Designing a minibinder against ribonuclease VapC

The target is ribonuclease VapC from Hyphomicrobiales.

Target sequence: MFIDASAVIASLTGEPEAEIVGAKIDAARTAFAVSPVSLLETVANLARILREDHDTAHARVQEFLRVLDARTVSITPEIGMTAIAAHARYGKGRGHKARLNLGDCFAYACAKQLRVPLLCVGDDFIHTDVKVA

Starting binder sequence: MTLLEKQRRGEATPEEMDRLFEIKGELLERGAPHMTPEEARRALRRGALDALQSIVRNPKGFSEKERERIYRKFEALPEKIR

Predicted complex (target, then binder):
Amino acid sequence: MFIDASAVIASLTGEPEAEIVGAKIDAARTAFAVSPVSLLETVANLARILREDHDTAHARVQEFLRVLDARTVSITPEIGMTAIAAHARYGKGRGHKARLNLGDCFAYACAKQLRVPLLCVGDDFIHTDVKVA
Amino acid sequence: MTLLEKQRRGEATPEEMDRLFEIKGELLERGAPHMTPEEARRALRRGALDALQSIVRNPKGFSEKERERIYRKFEALPEKIR
């Protein structure tokens, strides 16, 4: 299961979606994964939301990853190519319902390349051909 | 309100979270009449996620020693839930 930044933030901050995210983690049949891109997106957004420095927010995210025994996958050229294709089809400003930002395109690409479900919050990914968890 | 409900609402104290961790860890190691090993593993992981959320939502409610004690339990968690 690839974990999008939106799901990590929801779980840690206690947004209403945190319960649904927790239930999907409980039901997971695959190992957990994130990417360097999703890690940066999570840390930067969490630091902003909590009004904390990046080192503090990073430590919180690292504990979350340790609890899940999650691995950080490398961004390969193949993932980069898949993210480019995702942006062309589903990208913000491309007239598609999905409206993926750049970070979303990498989360999509990682989940597709690993052939695992994408754990996320919101409506953007349900309008793509990625398997949502 | 039960201890589990308090944890899910982010209302559990550091001591209550420690107690929940110990109970869930013992259920995993010793077994329980009402819980499979897999159910106990999921409960332990879920309890850890709830603890992280509680610390994030109320950092002033946790001393550095209390956070370190809780985080130390997380170091062993991957082995316990495998």

Every structure and every change in binding described here is computed, not measured.

What happens if the starting binder, our first reference, is mutated from L to A at position 52?

Prediction: The mutation is strongly damaging. In helix 3 of the binder, L52 rests against the target's L12, E63 and F64, whereas the alanine mutant has no reliable modelled placement. A methyl group is probably too small to cover this largely hydrophobic patch.

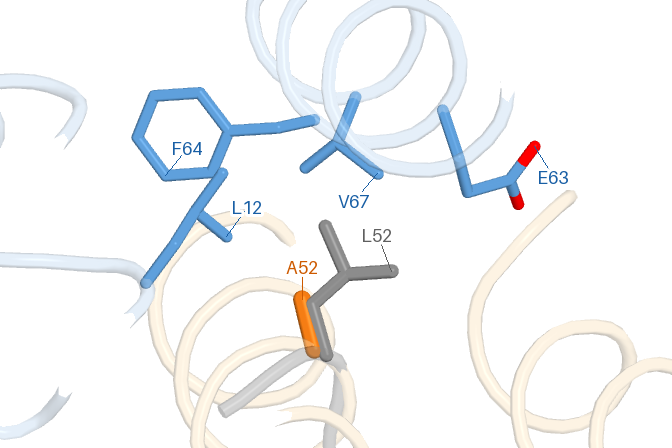
L to A at position 52, with the old side chain in gray, the new one in orange, and target residues L12, E63, F64 and V67 in blue. Throughout, dashed lines are the polar contacts of just the one model drawn; a bond that most other predictions lack is treated as absent in the text.

What about Q to L at position 53, together with P to L at position 78?

Prediction: This pair is very damaging, and no convincing complex emerges. Binder Q53, in helix 3, hydrogen bonds to the backbone of target S11 and touches G14, while the binder's loop residue P78 has no lasting contact. Leucine's side chain cannot form that bond, but either mutation could be responsible.

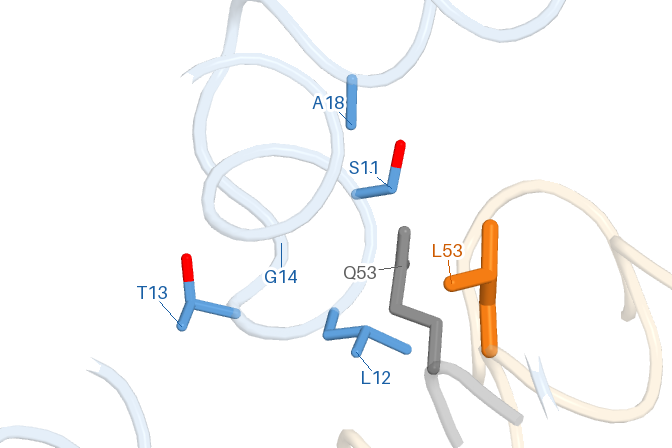
Q to L at position 53, with target residues S11, G14 and A18.

How does the binder respond to R to K at position 45?

Prediction: The swap is damaging. From helix 3, R45 hydrogen bonds to the backbone of target I25 and lies against I25, F32 and L68. Lysine keeps only the L68 contact. Both side chains are positive, so arginine's reach and broad guanidinium group seem to supply something that charge alone does not.

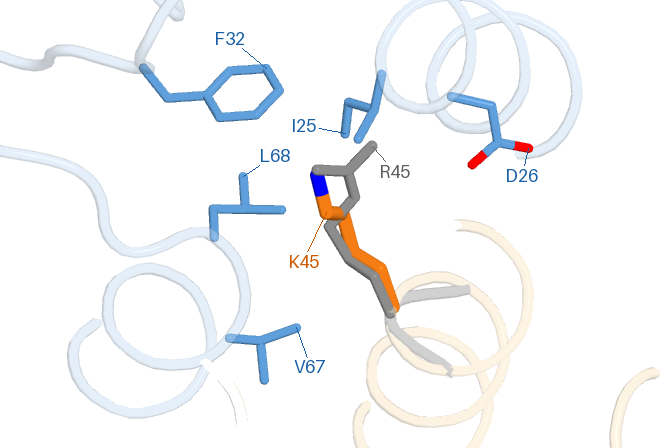
R to K at position 45, with target residues I25, F32 and L68.

What follows from L to N at position 52 and L to V at position 77?

Prediction: Together they are severely damaging, leaving the binding mode uncertain. Asparagine puts a polar amide where leucine meets target L12, E63 and F64. That is the likelier cause, since binder L77 sits in a loop without steady contact, though the two effects are not separated.

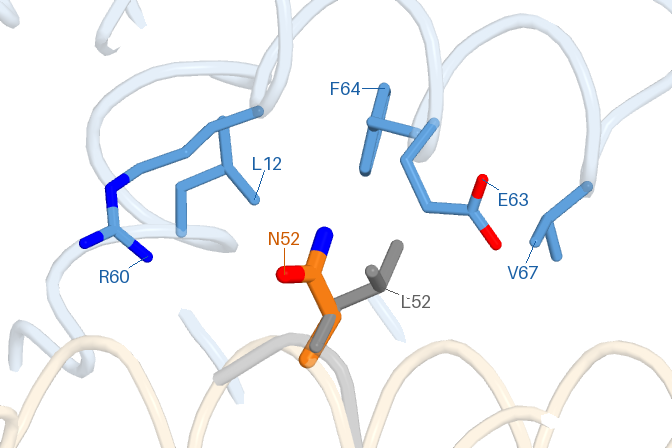
L to N at position 52, with target residues L12, E63 and F64.

What does V to A at position 56 do?

Prediction: It is advantageous, and this mutant becomes the reference. In helix 3, V56 touches target L12, L50 and R60, while alanine touches only R60. Elsewhere, binder L52 leaves target L12, binder E75 loses its salt bridge to target R66, and binder R67 approaches the similarly charged target R60. These changes do not explain the gain, although a smaller side chain might let the helix settle more comfortably.

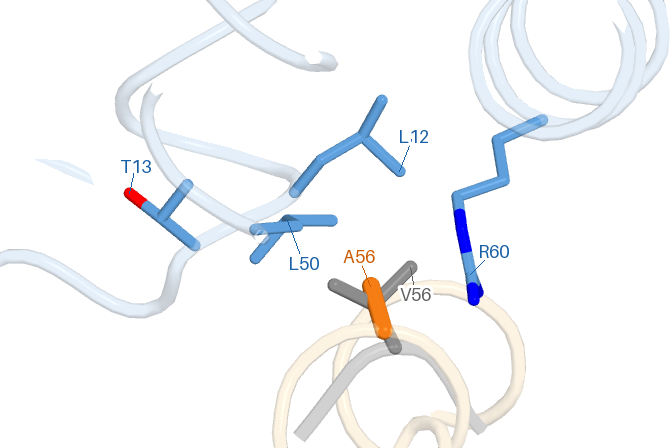
V to A at position 56, with target residues L12, L50 and R60.

With A56 in place, what is the effect of A to N at position 48?

Prediction: The effect is strongly damaging. A48, in helix 3, sits against target V67, and the asparagine mutant cannot be placed with confidence. A larger, polar group probably fits poorly at this close hydrophobic contact.

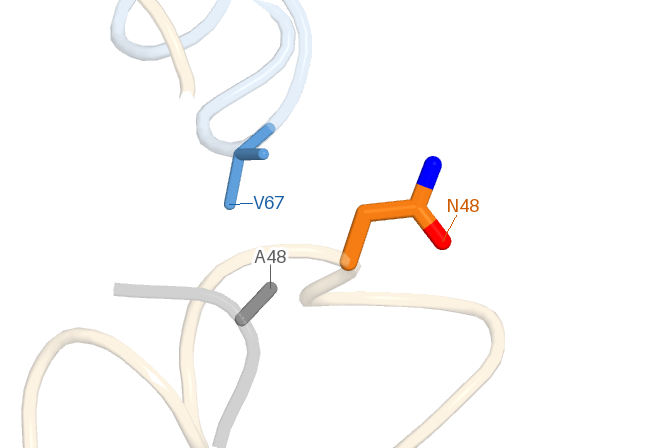
A to N at position 48, overlaid on the reference pose beside target V67.

How does a mutant with Q to E at position 7 and F to V at position 21 fare?

Prediction: The combination is highly advantageous, and both mutations enter the reference. The positions lie in helices 1 and 2, and neither has a persistent target contact before or after. Yet the binder shifts on the target. Its R46 now rests against target D26, and its L52 reaches target L12 and V67. Meanwhile, its R45 stops packing against target I25, and its L49 leaves target F64 and V67. The benefit appears indirect, perhaps arising from how the binder's helices sit together, and cannot be assigned to either mutation alone.

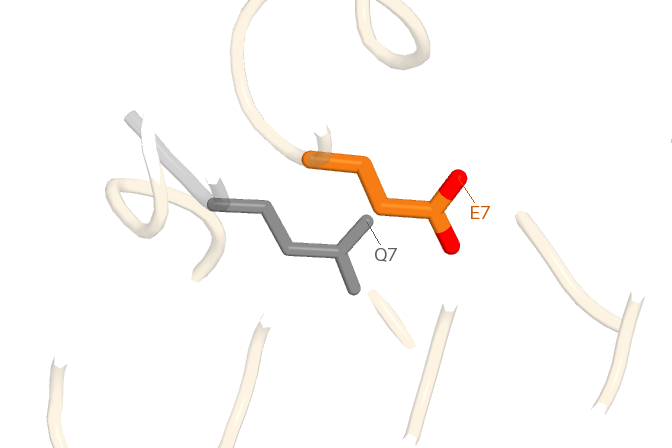
Q to E at position 7, with no target residue near enough to be drawn.

What if R to S at position 46 accompanies L to R at position 52?

Prediction: The result is very damaging, with no dependable bound arrangement. Both sites are in helix 3, where R46 touches target D26 and L52 nestles among target L12, E63, F64 and V67. Serine likely falls short of D26, and arginine brings a charge into a mostly nonpolar patch, so both may contribute.

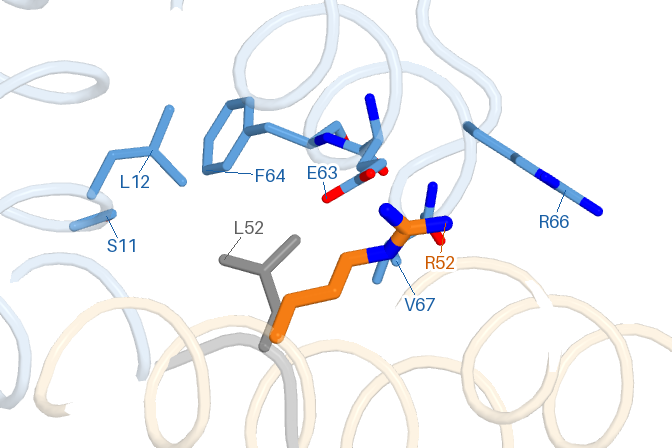
L to R at position 52, overlaid on the reference pose with target residues L12, E63, F64 and V67.

Does E to Y at position 64 make a difference?

Prediction: It is damaging. E64, in binder helix 4, only grazes target A59, and tyrosine similarly grazes target E63. Binder Q53 also loses its packing against target A18. Such marginal contacts offer no clear explanation.

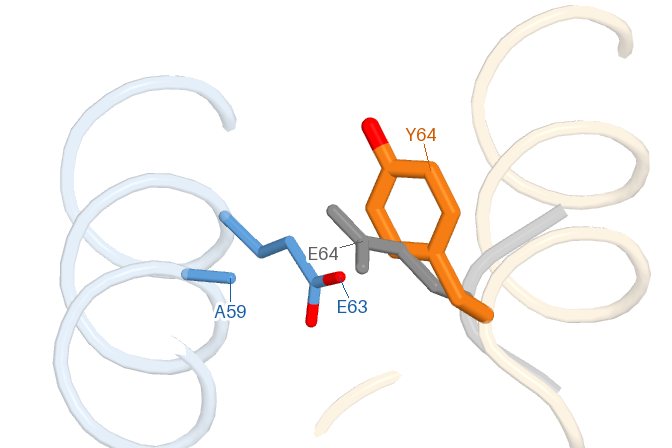
E to Y at position 64, with target residues A59 and E63.

What comes of R to I at position 67 plus R to K at position 72?

Prediction: These helix 4 mutations are strongly damaging, and the binder's placement becomes unreliable. R67 lies against target E63 and forms a salt bridge with it, despite the positive target R60 nearby. Binder R72 sits near another positive residue, target R66. Lysine preserves the charge at 72, whereas isoleucine cannot make the bridge at 67, a plausible but unisolated cause.

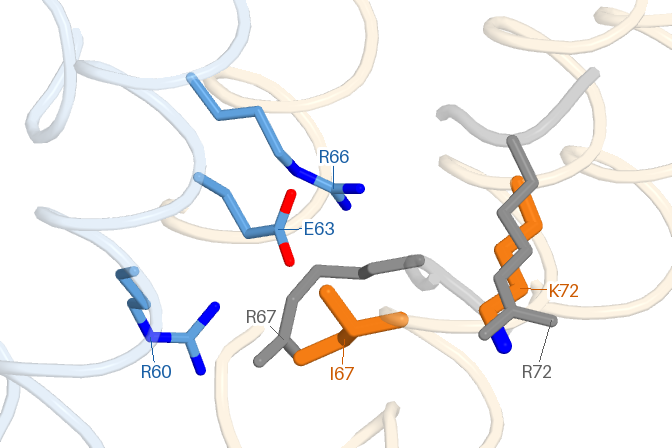
R to I at position 67 and R to K at position 72, with target residues R60, E63 and R66.

And what of R to K at position 67 with R to Q at position 72?

Prediction: This pairing is also strongly damaging. K67 retains the packing and salt bridge with target E63, and Q72 just brushes target R66, so the local contacts do not account for the loss. Changes elsewhere may matter: although binder L49 gains target F64, binder E64 comes near the negative target E63, and binder Q53 stops packing against target A18.

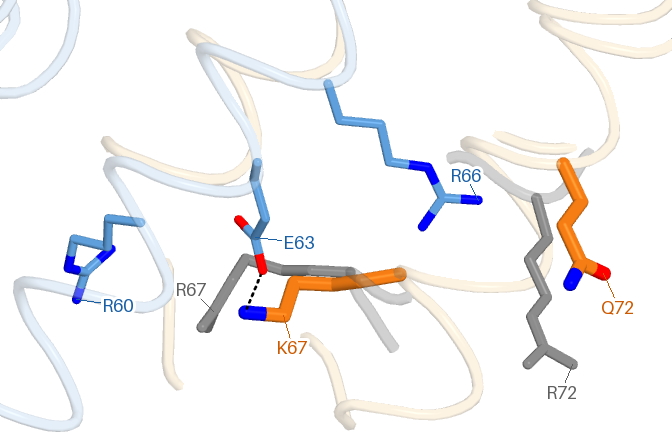
R to K at position 67 and R to Q at position 72, with target residues R60, E63 and R66.

How does R to M at position 46 turn out?

Prediction: It is severely damaging, and no trustworthy complex is modelled. Methionine is long and flexible but offers no positive charge to target D26, which R46 lies against. This suggests that the acidic site favors arginine's charged, hydrogen-bonding tip.

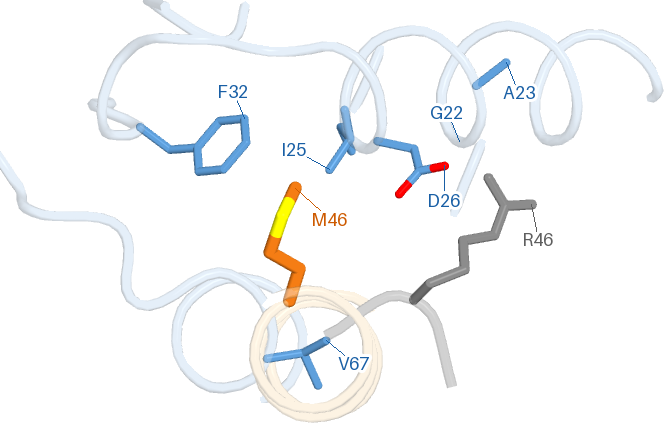
R to M at position 46, overlaid on the reference pose with target residues G22, I25 and D26.

What does a charge reversal, R to E at position 72, bring?

Prediction: The mutation is tolerated, with essentially no change, and the reference keeps R72. Arginine sits near the like charge of target R66, so glutamate could in principle attract it, but it makes only a glancing contact. Charge at this position seems to matter little.

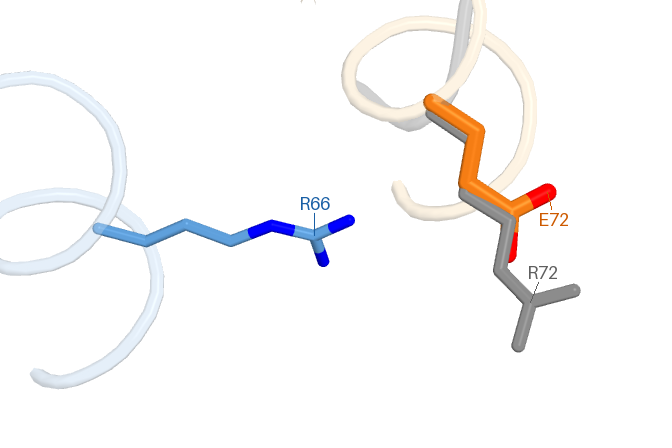
R to E at position 72, with target residue R66.

What happens with L to A at position 52 and E to K at position 68?

Prediction: The two are very damaging. Where leucine meets target L12, E63, F64 and V67, alanine merely skims F64. In helix 4, E68 forms a salt bridge with target R66, whereas lysine only brushes target E63. Binder L49 picks up target F64, and binder Q53 loses its packing on target A18. The lost hydrophobic contact echoes the earlier alanine mutant at 52, and the broken bridge may add to the cost.

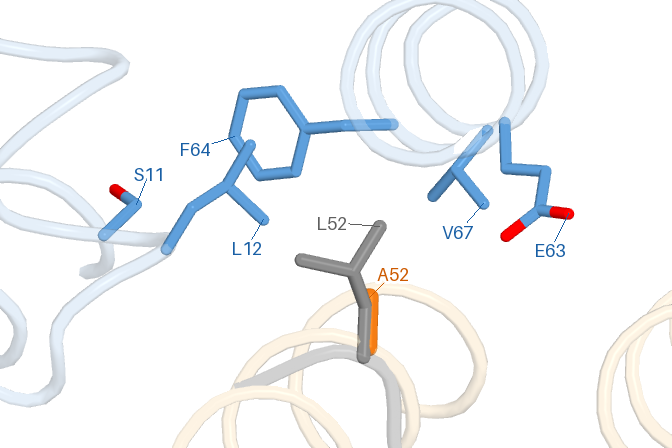
L to A at position 52, with target residues L12, E63, F64 and V67.

Where do E to D at position 75 and R to Q at position 82 lead?

Prediction: They are advantageous, and both are carried into the reference. In helix 4, the shorter D75 keeps the salt bridge that E75 makes with target R66. Position 82, at the binder's tail, has no steady contact in either form. New packing appears between binder R45 and target I25, binder L49 and target G22, and binder R67 and target R60. The interface may be settling more closely, though neither mutation can be credited separately.

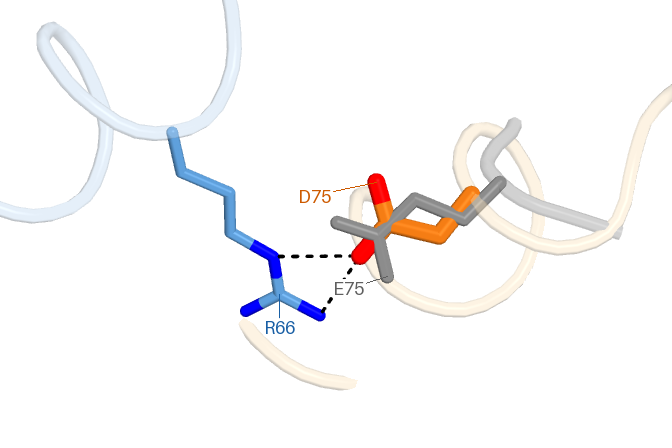
E to D at position 75, with target residue R66.

What is the outcome of Q to D at position 53 with K to Q at position 60?

Prediction: The outcome is strongly damaging, with no well-defined binding mode. In this reference, Q53 touches target A18 and hydrogen bonds to its backbone, while the binder's loop residue K60 makes no regular contact. Aspartate is shorter and lacks glutamine's hydrogen-bond donor, which may explain the loss, although the loop mutation could contribute.

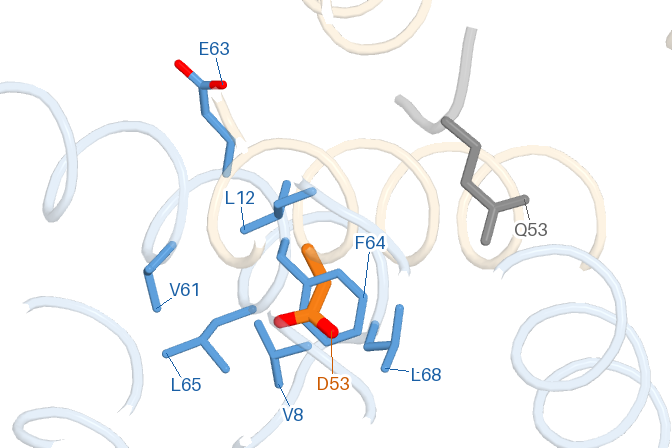
Q to D at position 53, overlaid on the reference pose with target residues L12, E63 and F64.

How do R to E at position 67 and Y to I at position 71 affect the design?

Prediction: They are damaging. Position 67 trades its salt bridge with target E63 for one with target R60. Also in helix 4, Y71 lies against target E63 and V67, but isoleucine scarcely reaches those residues or R66. Binder R46 moves from target D26 to G22, bonding to its backbone, while binder L49 and L52 lose target G22 and L12, respectively. The new bonds apparently do not repay the lost aromatic packing and other contacts.

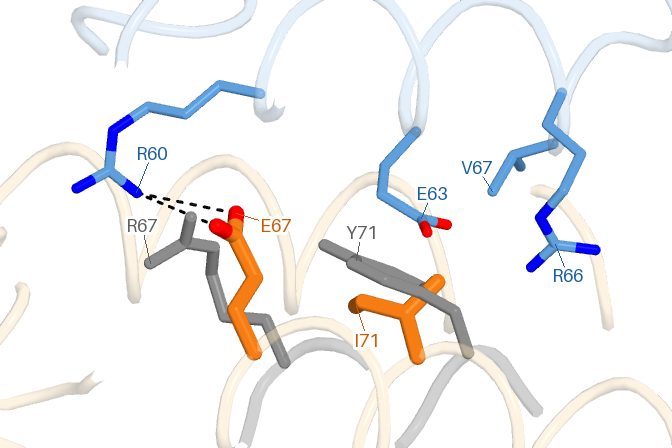
R to E at position 67 and Y to I at position 71, with target residues R60, E63, R66 and V67.

What about R to Q at position 67 by itself?

Prediction: This single mutation is damaging. Glutamine hydrogen bonds to target R60 and removes the meeting of like charges, but gives up arginine's packing and its salt bridge to target E63. Helix 3 also adjusts, with binder Q53 switching its backbone partner from target A18 to S11 and binder L52 leaving target V67. Arginine's shape may matter along with its charge, since the earlier double mutant with lysine keeps the bridge and still suffers.

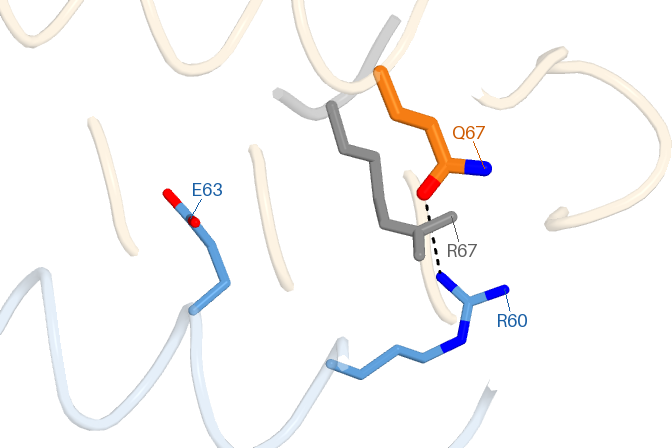
R to Q at position 67, with target residues R60 and E63.

What results from R to E at position 46 combined with L to M at position 52?

Prediction: The combination is highly damaging, and the mutant finds no credible position on the target. R46 forms a salt bridge with target D26, which glutamate would be expected to repel. Methionine remains hydrophobic but may fit target L12, E63, F64 and V67 differently from leucine, and its own effect is unknown.

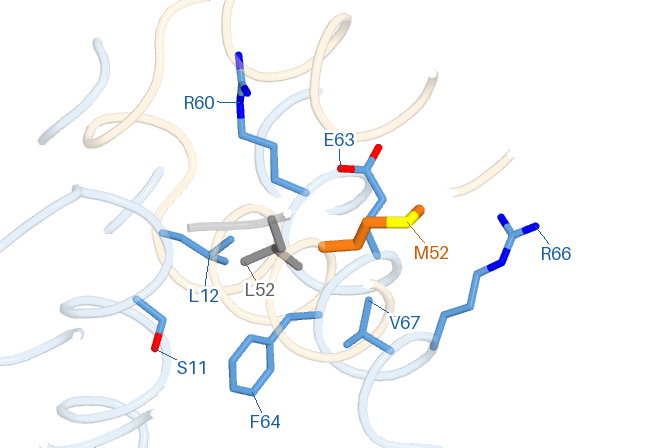
L to M at position 52, overlaid on the reference pose with target residues L12, E63, F64 and V67.

The best design overall carries Q to E at position 7, F to V at position 21, V to A at position 56, E to D at position 75 and R to Q at position 82. Together these are predicted to be strongly advantageous over the start, and the interface is modelled with confidence.

Final binder sequence: MTLLEKERRGEATPEEMDRLVEIKGELLERGAPHMTPEEARRALRRGALDALQSIARNPKGFSEKERERIYRKFDALPEKIQ

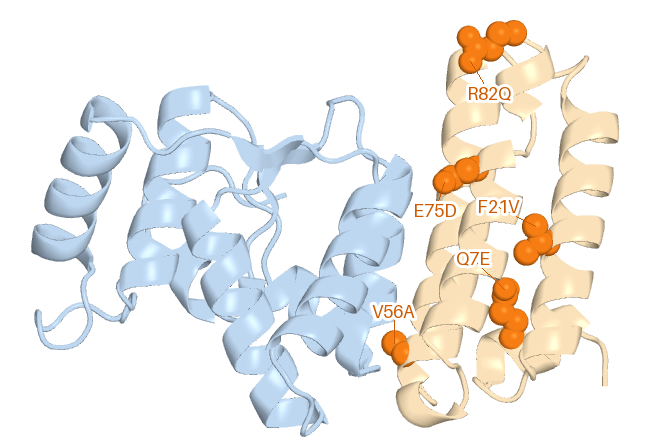
The whole final complex, with the target in pale blue, the binder in pale orange, and side chains that differ from the start as orange spheres.

Against this target, the predictions favor a binder whose helix 3 presents a hydrophobic center. Leucine at 52 covers target L12, E63, F64 and V67, supported by L49 against target G22 and I25. Small side chains suit the flanking positions, with alanine at 48 against target V67 and alanine at 56 against target L12.

Around that center, they favor long polar side chains: arginine at 45 for the backbone of target I25, arginine at 46 for target D26, and glutamine at 53 for the backbone of target A18. On helix 4, the preferred design pairs R67 with target E63, lays Y71 against target E63 and V67, and offers the acidic E68 and D75 to target R66. The evidence at binder positions 53, 68, 71 and 75 comes only from paired mutations, as does the support for keeping E7 and V21 away from the interface.

The predictions argue against a small, polar or charged residue at binder position 52, a larger polar one at 48, and replacing the arginines at 45, 46 or 67, even where the substitute keeps the charge or forms a new bond of its own.